Interviewer: What is the target, and where does the binder sit?

Designer: It is a DUF4136 domain-containing protein from Cytophagales. The site spans strands and neighbouring loops, mixing aromatic and charged side chains, and a 77-residue minibinder lays two helices across it. None of these binders has been made or tested, so structures and outcomes alike are predictions.

Interviewer: The target sequence is: MKKILSLFLLCFLALSCSEKLYVTSDQEKDIDFTQYESFAWAEGQEKPDKSNPMFDNELNRKRIMEAVEAEMEILGIKKKTGTPDLILDFHIVIDQKISSLTHNDYPYDVKYWSEYQAESYTFNQGSIVIHMVDNQKELLVWQGIGSKTLNDVPPKDAEERIKKGVKAIMAKFPTAKK

The starting binder is: MSEEEKKKLKEELWEEHEEALDDYIELNFKAKELIKKIKESPAMSDEQKKQAIQAIVKIVKTNLKSIKELKKIIEEL

Predicted structure:
Amino acid sequence: MKKILSLFLLCFLALSCSEKLYVTSDQEKDIDFTQYESFAWAEGQEKPDKSNPMFDNELNRKRIMEAVEAEMEILGIKKKTGTPDLILDFHIVIDQKISSLTHNDYPYDVKYWSEYQAESYTFNQGSIVIHMVDNQKELLVWQGIGSKTLNDVPPKDAEERIKKGVKAIMAKFPTAKK
Amino acid sequence: MSEEEKKKLKEELWEEHEEALDDYIELNFKAKELIKKIKESPAMSDEQKKQAIQAIVKIVKTNLKSIKELKKIIEEL
Repeated sequence: MKKILSLFLLCFLALSCSEKLYVTSDQEKDIDFTQYESFAWAEGQEKPDKSNPMFDNELNRKRIMEAVEAEMEILGIKKKTGTPDLILDFHIVIDQKISSLTHNDYPYDVKYWSEYQAESYTFNQGSIVIHMVDNQKELLVWQGIGSKTLNDVPPKDAEERIKKGVKAIMAKFPTAKK
Repeated sequence: MSEEEKKKLKEELWEEHEEALDDYIELNFKAKELIKKIKESPAMSDEQKKQAIQAIVKIVKTNLKSIKELKKIIEEL
């Protein structure tokens, strides 16, 4: 009995170390990404959108900008005043999602199965969307997106979570070392 | 329990709730995929399909109920 409980706890701990961050990217065709040596922010990136102030606020925008700047430096792309190679912007997107099993998910008409009525749960998903625009061509050349479920309260470790999320997104950049 | 200890416990429980919610979302997605495969199975009778789907739905609903109860406990701290 104690050995079975200890195995159960070990499995539980191993599962709790898993991070569920969804990351995707997209890029323009026929771009030599090694040409980019400098960047600047588009105007107003520090100014929040006001639609979701718990998550989109000046503190979190500063954290995101600092994390992106750190990753750009690792890529060898330096922040520059004047005429940069890339113009960066980003968006904080908060979506309400519904996770449900409804009668449409069943093979049969479940409305006469009263014990199996639909069950749903509404939760928040937060995303950071990073855009990189070739300044000379005025062309979006790369996009990275990271998404994660959110609780109804701000996390205590928001800065560290933002750093990890931005690092994961930026790891998808074509010249990033894997 | 001091207010500082209560605050720290609440933060830890919110982290556990987040992880449980992520697991539930994955479970719900996998359940829908499995239900679809059961619906399309030529190897199962209609009664076997019904029983299998009922069991899967019960697992998902029980998991969600536990997550909702945890959230309520945290919010009352």

The first trial is p.Leu21Met/p.Asp46Phe. Binder Leu21 rests on target Tyr121, while Asp46 has no steady partner. How would this fare against the start?

Designer: Likely worse, so the start remains the current lead. The variant has no reliable modelled placement, and I cannot blame either mutation separately.

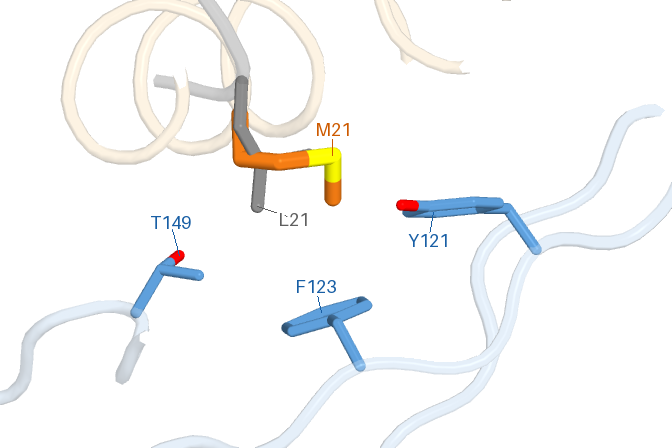
The p.Leu21Met site, with the old side chain gray, the new one orange, and target Tyr121, Phe123 and Thr149 blue. Only one of the repeated predictions is pictured each time, with dashes for its possible hydrogen bonds; the text follows the consensus of the predictions, so the two can differ.

Interviewer: Does p.Asp46Val alone, at that unengaged position, weaken or strengthen the grip?

Designer: Neither, as predicted binding is essentially unchanged. Valine finds no steady partner either, and is not kept.

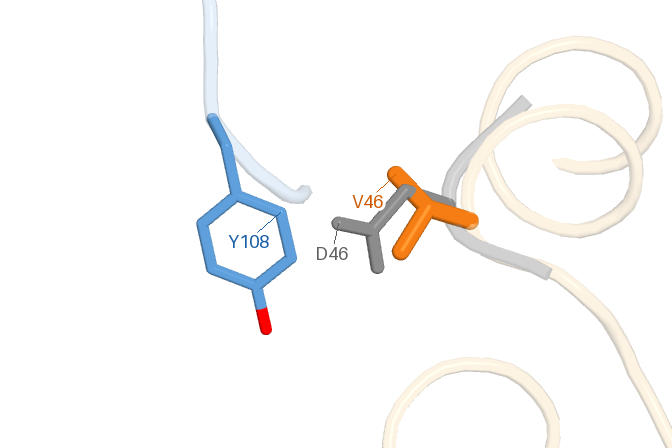
The p.Asp46Val site with target Tyr108.

Interviewer: Binder Lys71 forms a salt bridge with target Asp152. Is binding lower or higher after p.Lys71Arg?

Designer: Predicted higher, making this the current lead. Arginine keeps the bridge and also lies against target Tyr121, probably because its broad, flat guanidinium group can serve both. Nearby, binder His17 gains packing and a hydrogen bond with that tyrosine, and binder Leu21 reaches target Phe123.

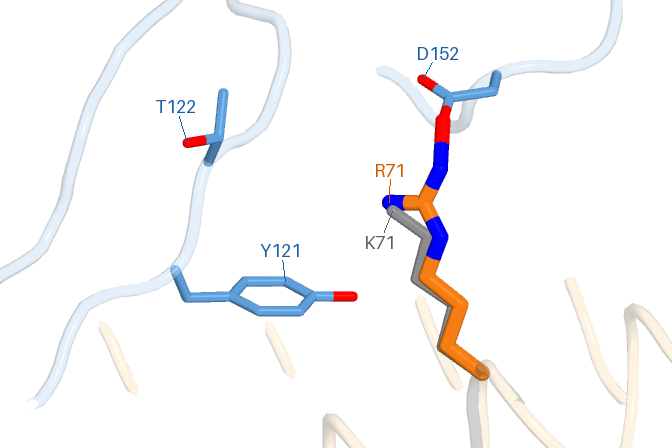
The p.Lys71Arg site with target Tyr121, Thr122 and Asp152.

Interviewer: How would p.Glu15Ile/p.Leu34Ile/p.Ala55Arg/p.Ile67Tyr fare? Binder Glu15 sits near the like-charged target Asp157, and Ile67 touches target Tyr121. The other two lack steady contacts.

Designer: Likely far worse than the current lead, so it is dropped. No dependable bound arrangement emerges. A bulky tyrosine might crowd target Tyr121, but the trial does not isolate that mutation.

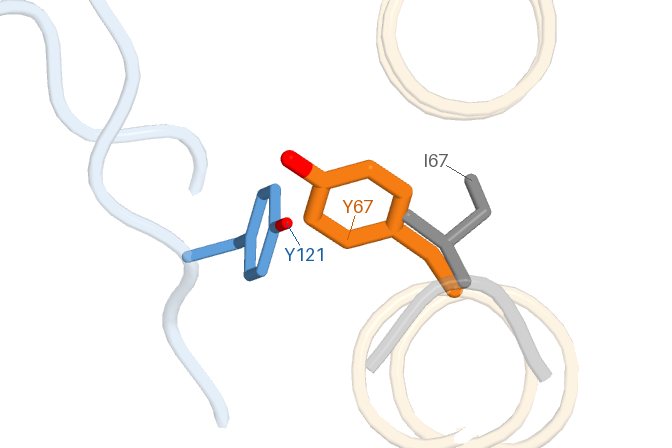
The p.Ile67Tyr site, overlaid on the current lead's pose, with target Tyr121.

Interviewer: Binder Glu19 has no stable contact, while Leu21 nestles among target Tyr121, Phe123 and Thr149. Does p.Glu19Asp/p.Leu21Ile weaken or strengthen the grip?

Designer: It weakens the predicted grip, and the current lead stays. Binder Asp19 grazes target Cys17 and Ser18, and Ile21 keeps leucine's partners. However, binder Asp22 loses its packing against target Thr149, as does Arg71 against target Tyr121. Isoleucine branches closer to the backbone and may fit less well, though the aspartate could also contribute.

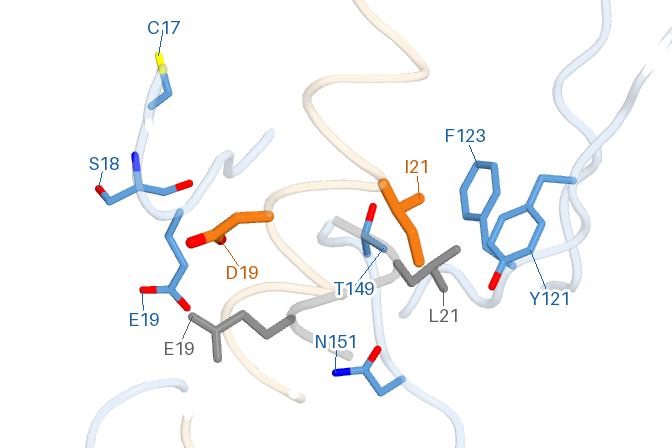
The p.Glu19Asp/p.Leu21Ile sites with target Cys17, Ser18, Tyr121, Phe123 and Thr149.

Interviewer: Is binding lower or higher after p.Glu19Arg/p.Leu21Ile/p.Glu26Ala/p.Asp46Glu? Of these, only Leu21 steadily touches the target in the current lead, at that same patch.

Designer: Computed to be lower, so none is kept. Binder Arg19 brushes target Cys17, Ala26 stays unengaged, and Glu46 hydrogen-bonds to target Tyr108. Ile21 retains its neighbours, but binder Asp22 again loses packing with target Thr149. Isoleucine is the shared suspect in these two trials, though neither tests it alone.

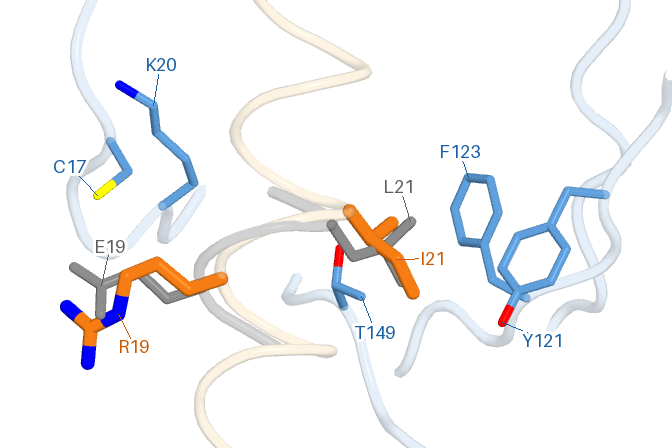
The p.Glu19Arg/p.Leu21Ile sites with target Cys17, Tyr121, Phe123 and Thr149.

Interviewer: How would p.Asn28Val/p.Gln54Glu/p.Val57Ile/p.Leu64Val fare? In the current lead, Asn28 hydrogen-bonds to target Ser99, Gln54 skims target Glu115, Val57 has no steady partner, and Leu64 meets target Glu119 and Tyr121.

Designer: Likely better, and all four are carried forward. Val28 rests on target Ser100, Ile57 reaches target Leu101 and Tyr106, Val64 keeps leucine's partners, and Glu54 is unengaged. Binder Tyr24 also gains a hydrogen bond to the backbone of target Ser99 and contact with Tyr121. A closer nonpolar fit along the loop is plausible, but the credit belongs to the set.

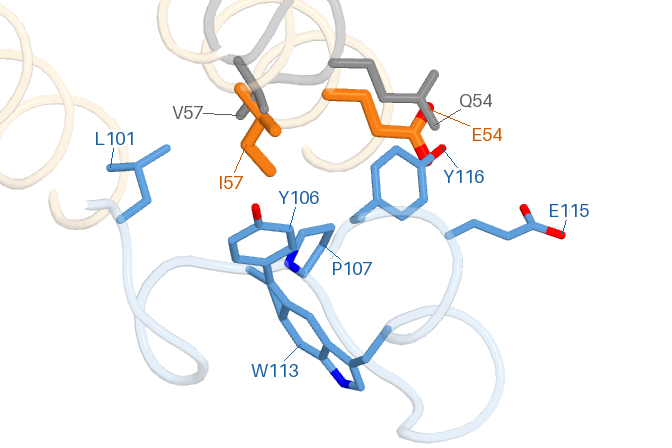
The p.Gln54Glu/p.Val57Ile sites with target Leu101, Tyr106, Glu115 and Tyr116.

Interviewer: Binder Glu75 lies near target Asp152, another negative charge. Does p.Glu75Lys weaken or strengthen the grip?

Designer: It strengthens the modelled grip and joins the current lead. Lysine packs against Asp152 and forms a salt bridge, which probably turns repulsion into attraction. Binder Trp14 now touches that aspartate too, and Arg71 hydrogen-bonds to the backbone of target Thr122.

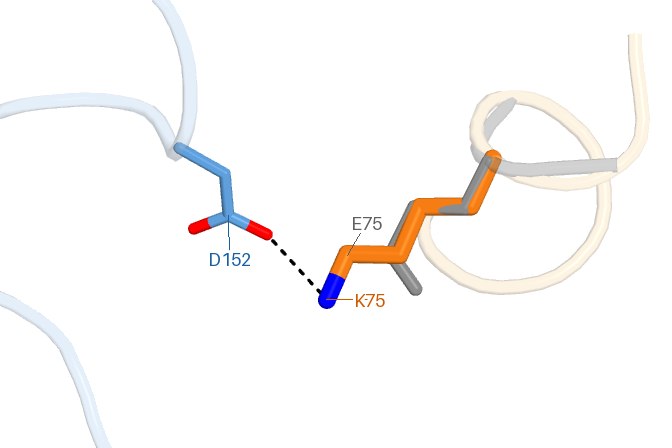
The p.Glu75Lys site with target Asp152.

Interviewer: Binder Lys30 and Leu34 make no lasting target contact. Is binding lower or higher after p.Lys30Phe/p.Leu34Trp?

Designer: Higher in the prediction, so both are kept. Phe30 has no steady partner, and Trp34 only grazes target Phe8. The contacts do not explain this gain.

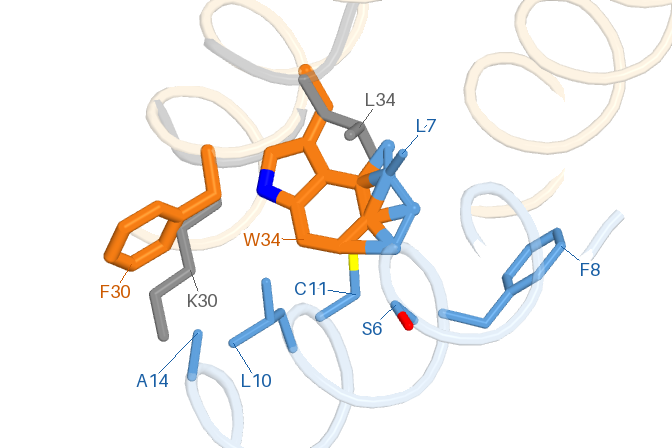
The p.Lys30Phe/p.Leu34Trp sites with target Leu7, Phe8, Leu10 and Cys11.

Interviewer: How would p.Trp14Lys/p.Asp22Asn/p.Glu26Phe/p.Trp34Leu fare? Binder Trp14 covers target Asn151, Asp152 and Val153. Asp22 bridges to target Lys148 and hydrogen-bonds to Thr149 and the Lys20 backbone. Binder Glu26 pairs with target Lys20, and Trp34 brushes target Phe8.

Designer: Likely far worse than the current lead, which stands. The binder docks differently: its Lys14 and Leu34 are unengaged, Asn22 hydrogen-bonds to target Asn151, and Phe26 lies on target Phe123 and Thr149. Removing a broad ring together with two acids facing lysines probably undermines the original placement.

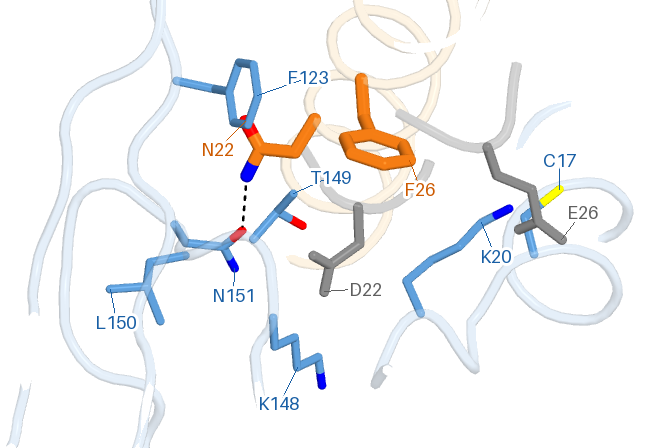
The p.Asp22Asn/p.Glu26Phe sites with target Lys20, Phe123, Lys148, Thr149 and Asn151.

Interviewer: Binder Gln51 has no regular partner. Does p.Gln51Glu weaken or strengthen the grip?

Designer: Neither, the expected grip is about the same, and the mutation is not kept. Binder Ile53 picks up target Tyr106, but the glutamate stays unengaged, presumably too distant for its charge to matter.

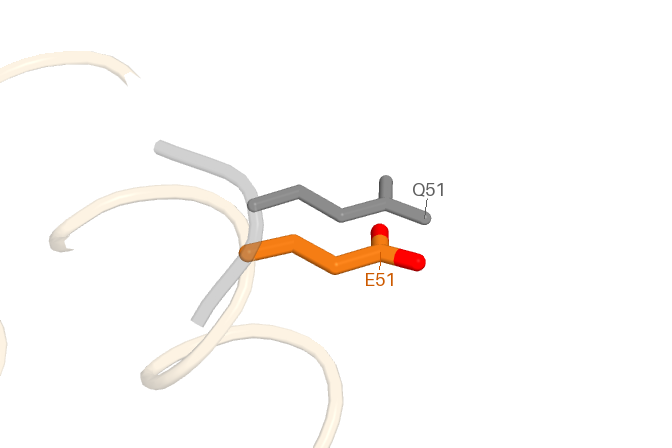
The p.Gln51Glu site, with no target residue close enough to draw.

Interviewer: Is binding lower or higher after p.Leu21Ala, at the leucine touching target Tyr121, Phe123 and Thr149?

Designer: Predicted far lower, so leucine stays. Alanine reaches only Tyr121, and binder His17 stops packing against that ring. The small side chain probably leaves a hollow. Since the methionine and isoleucine variants also fare worse, albeit with other mutations, shape may matter as well as size.

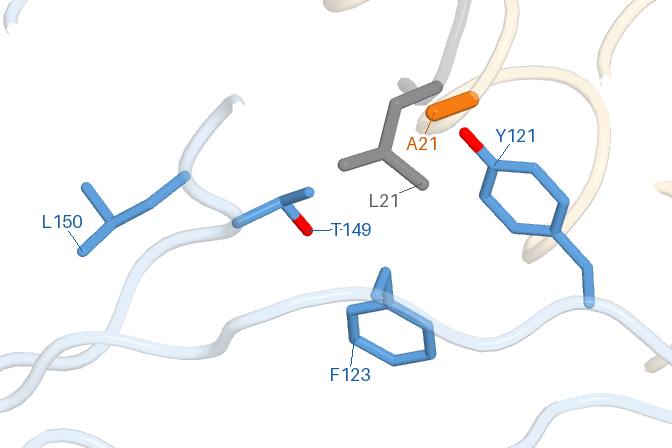
The p.Leu21Ala site with target Tyr121, Phe123 and Thr149.

Interviewer: Binder His17 leans on target Tyr121 and hydrogen-bonds to it and to target Asn151. How would p.His17Phe fare?

Designer: Likely far worse, so histidine remains. Phenylalanine only skims those residues. Binder Leu21 also loses target Phe123 and Thr149, and Asp22 loses its bridge to target Lys148. The position seems to need a ring that can hydrogen-bond, perhaps to seat this whole stretch of helix.

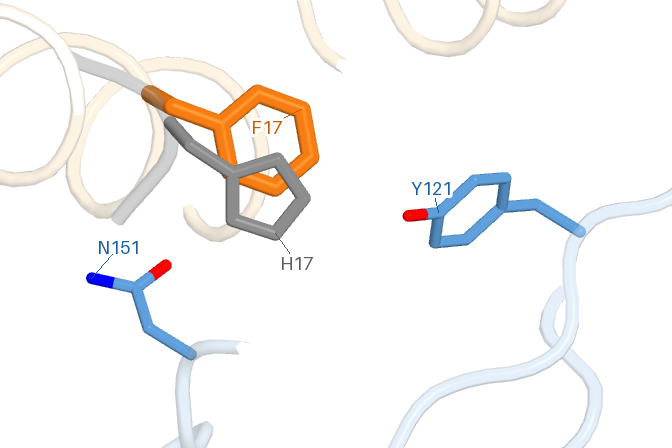
The p.His17Phe site with target Tyr121 and Asn151.

Interviewer: Does p.Gln51Glu/p.Lys65Glu weaken or strengthen the grip? Binder Gln51 is unengaged, and Lys65 rests against target Glu119.

Designer: Neither, by prediction, and the current lead is unchanged. Glu51 finds no partner, while Glu65 puts a like charge near target Glu119. Water may screen the repulsion, or the side chains may move apart.

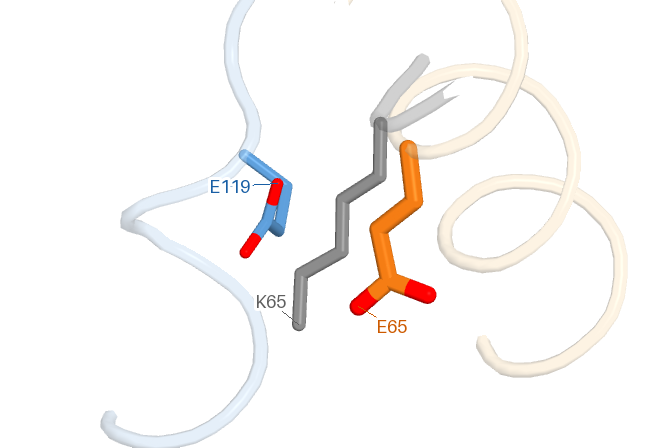
The p.Lys65Glu site with target Glu119.

Interviewer: Binder Asp23 grazes target Cys17, and Ile57 now sits against target Tyr106 and Tyr116. Is binding lower or higher after p.Asp23Glu/p.Ile57Glu?

Designer: Modelled binding is essentially the same, so neither is adopted. Glu23 meets target Ser16, while Glu57 keeps target Tyr116 but loses Tyr106. Glutamate's methylene groups may replace some of isoleucine's packing, or the mutations may offset each other.

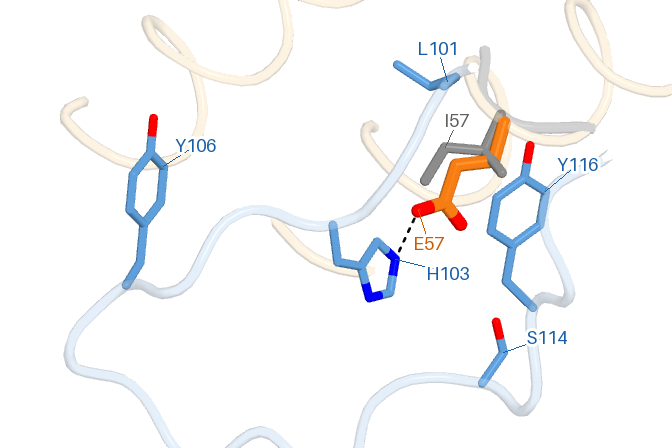
The p.Ile57Glu site with target Leu101, Tyr106 and Tyr116.

Interviewer: Which design is best overall?

Designer: The one carrying p.Asn28Val/p.Lys30Phe/p.Leu34Trp/p.Gln54Glu/p.Val57Ile/p.Leu64Val/p.Lys71Arg/p.Glu75Lys. It is predicted to bind far better than the start, with a confidently modelled interface.

Its sequence is: MSEEEKKKLKEELWEEHEEALDDYIELVFFAKEWIKKIKESPAMSDEQKKQAIEAIIKIVKTNVKSIKELRKIIKEL

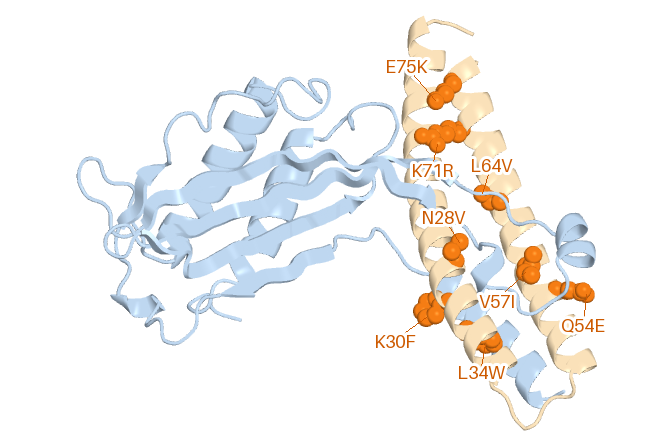
The whole final complex, with the target pale blue, the binder pale orange, and side chains that differ from the start as orange spheres.

Interviewer: What does this target want from a binder?

Designer: The predictions favor a close fit around target Tyr121. On the binder's first helix, that means leucine at 21, also reaching target Phe123 and Thr149, and a hydrogen-bonding histidine at 17. On the second, they favor arginine at 71 and lysine at 75, both facing target Asp152. Single mutations support each of these choices.

Evidence from grouped mutations favors binder Trp14 over the target's Asn151 loop, and acids at binder positions 22 and 26 facing target Lys148 and Lys20. It also supports valines at 28 and 64 with isoleucine at 57, although 57 appears tolerant. The aromatic pair at 30 and 34 helps for unclear reasons, while 46, 51 and 65 accept some change.

The predictions argue against shrinking binder Leu21, replacing His17 with a nonpolar ring, placing an acid at 75, or stripping away Trp14 and those lysine-facing acids together.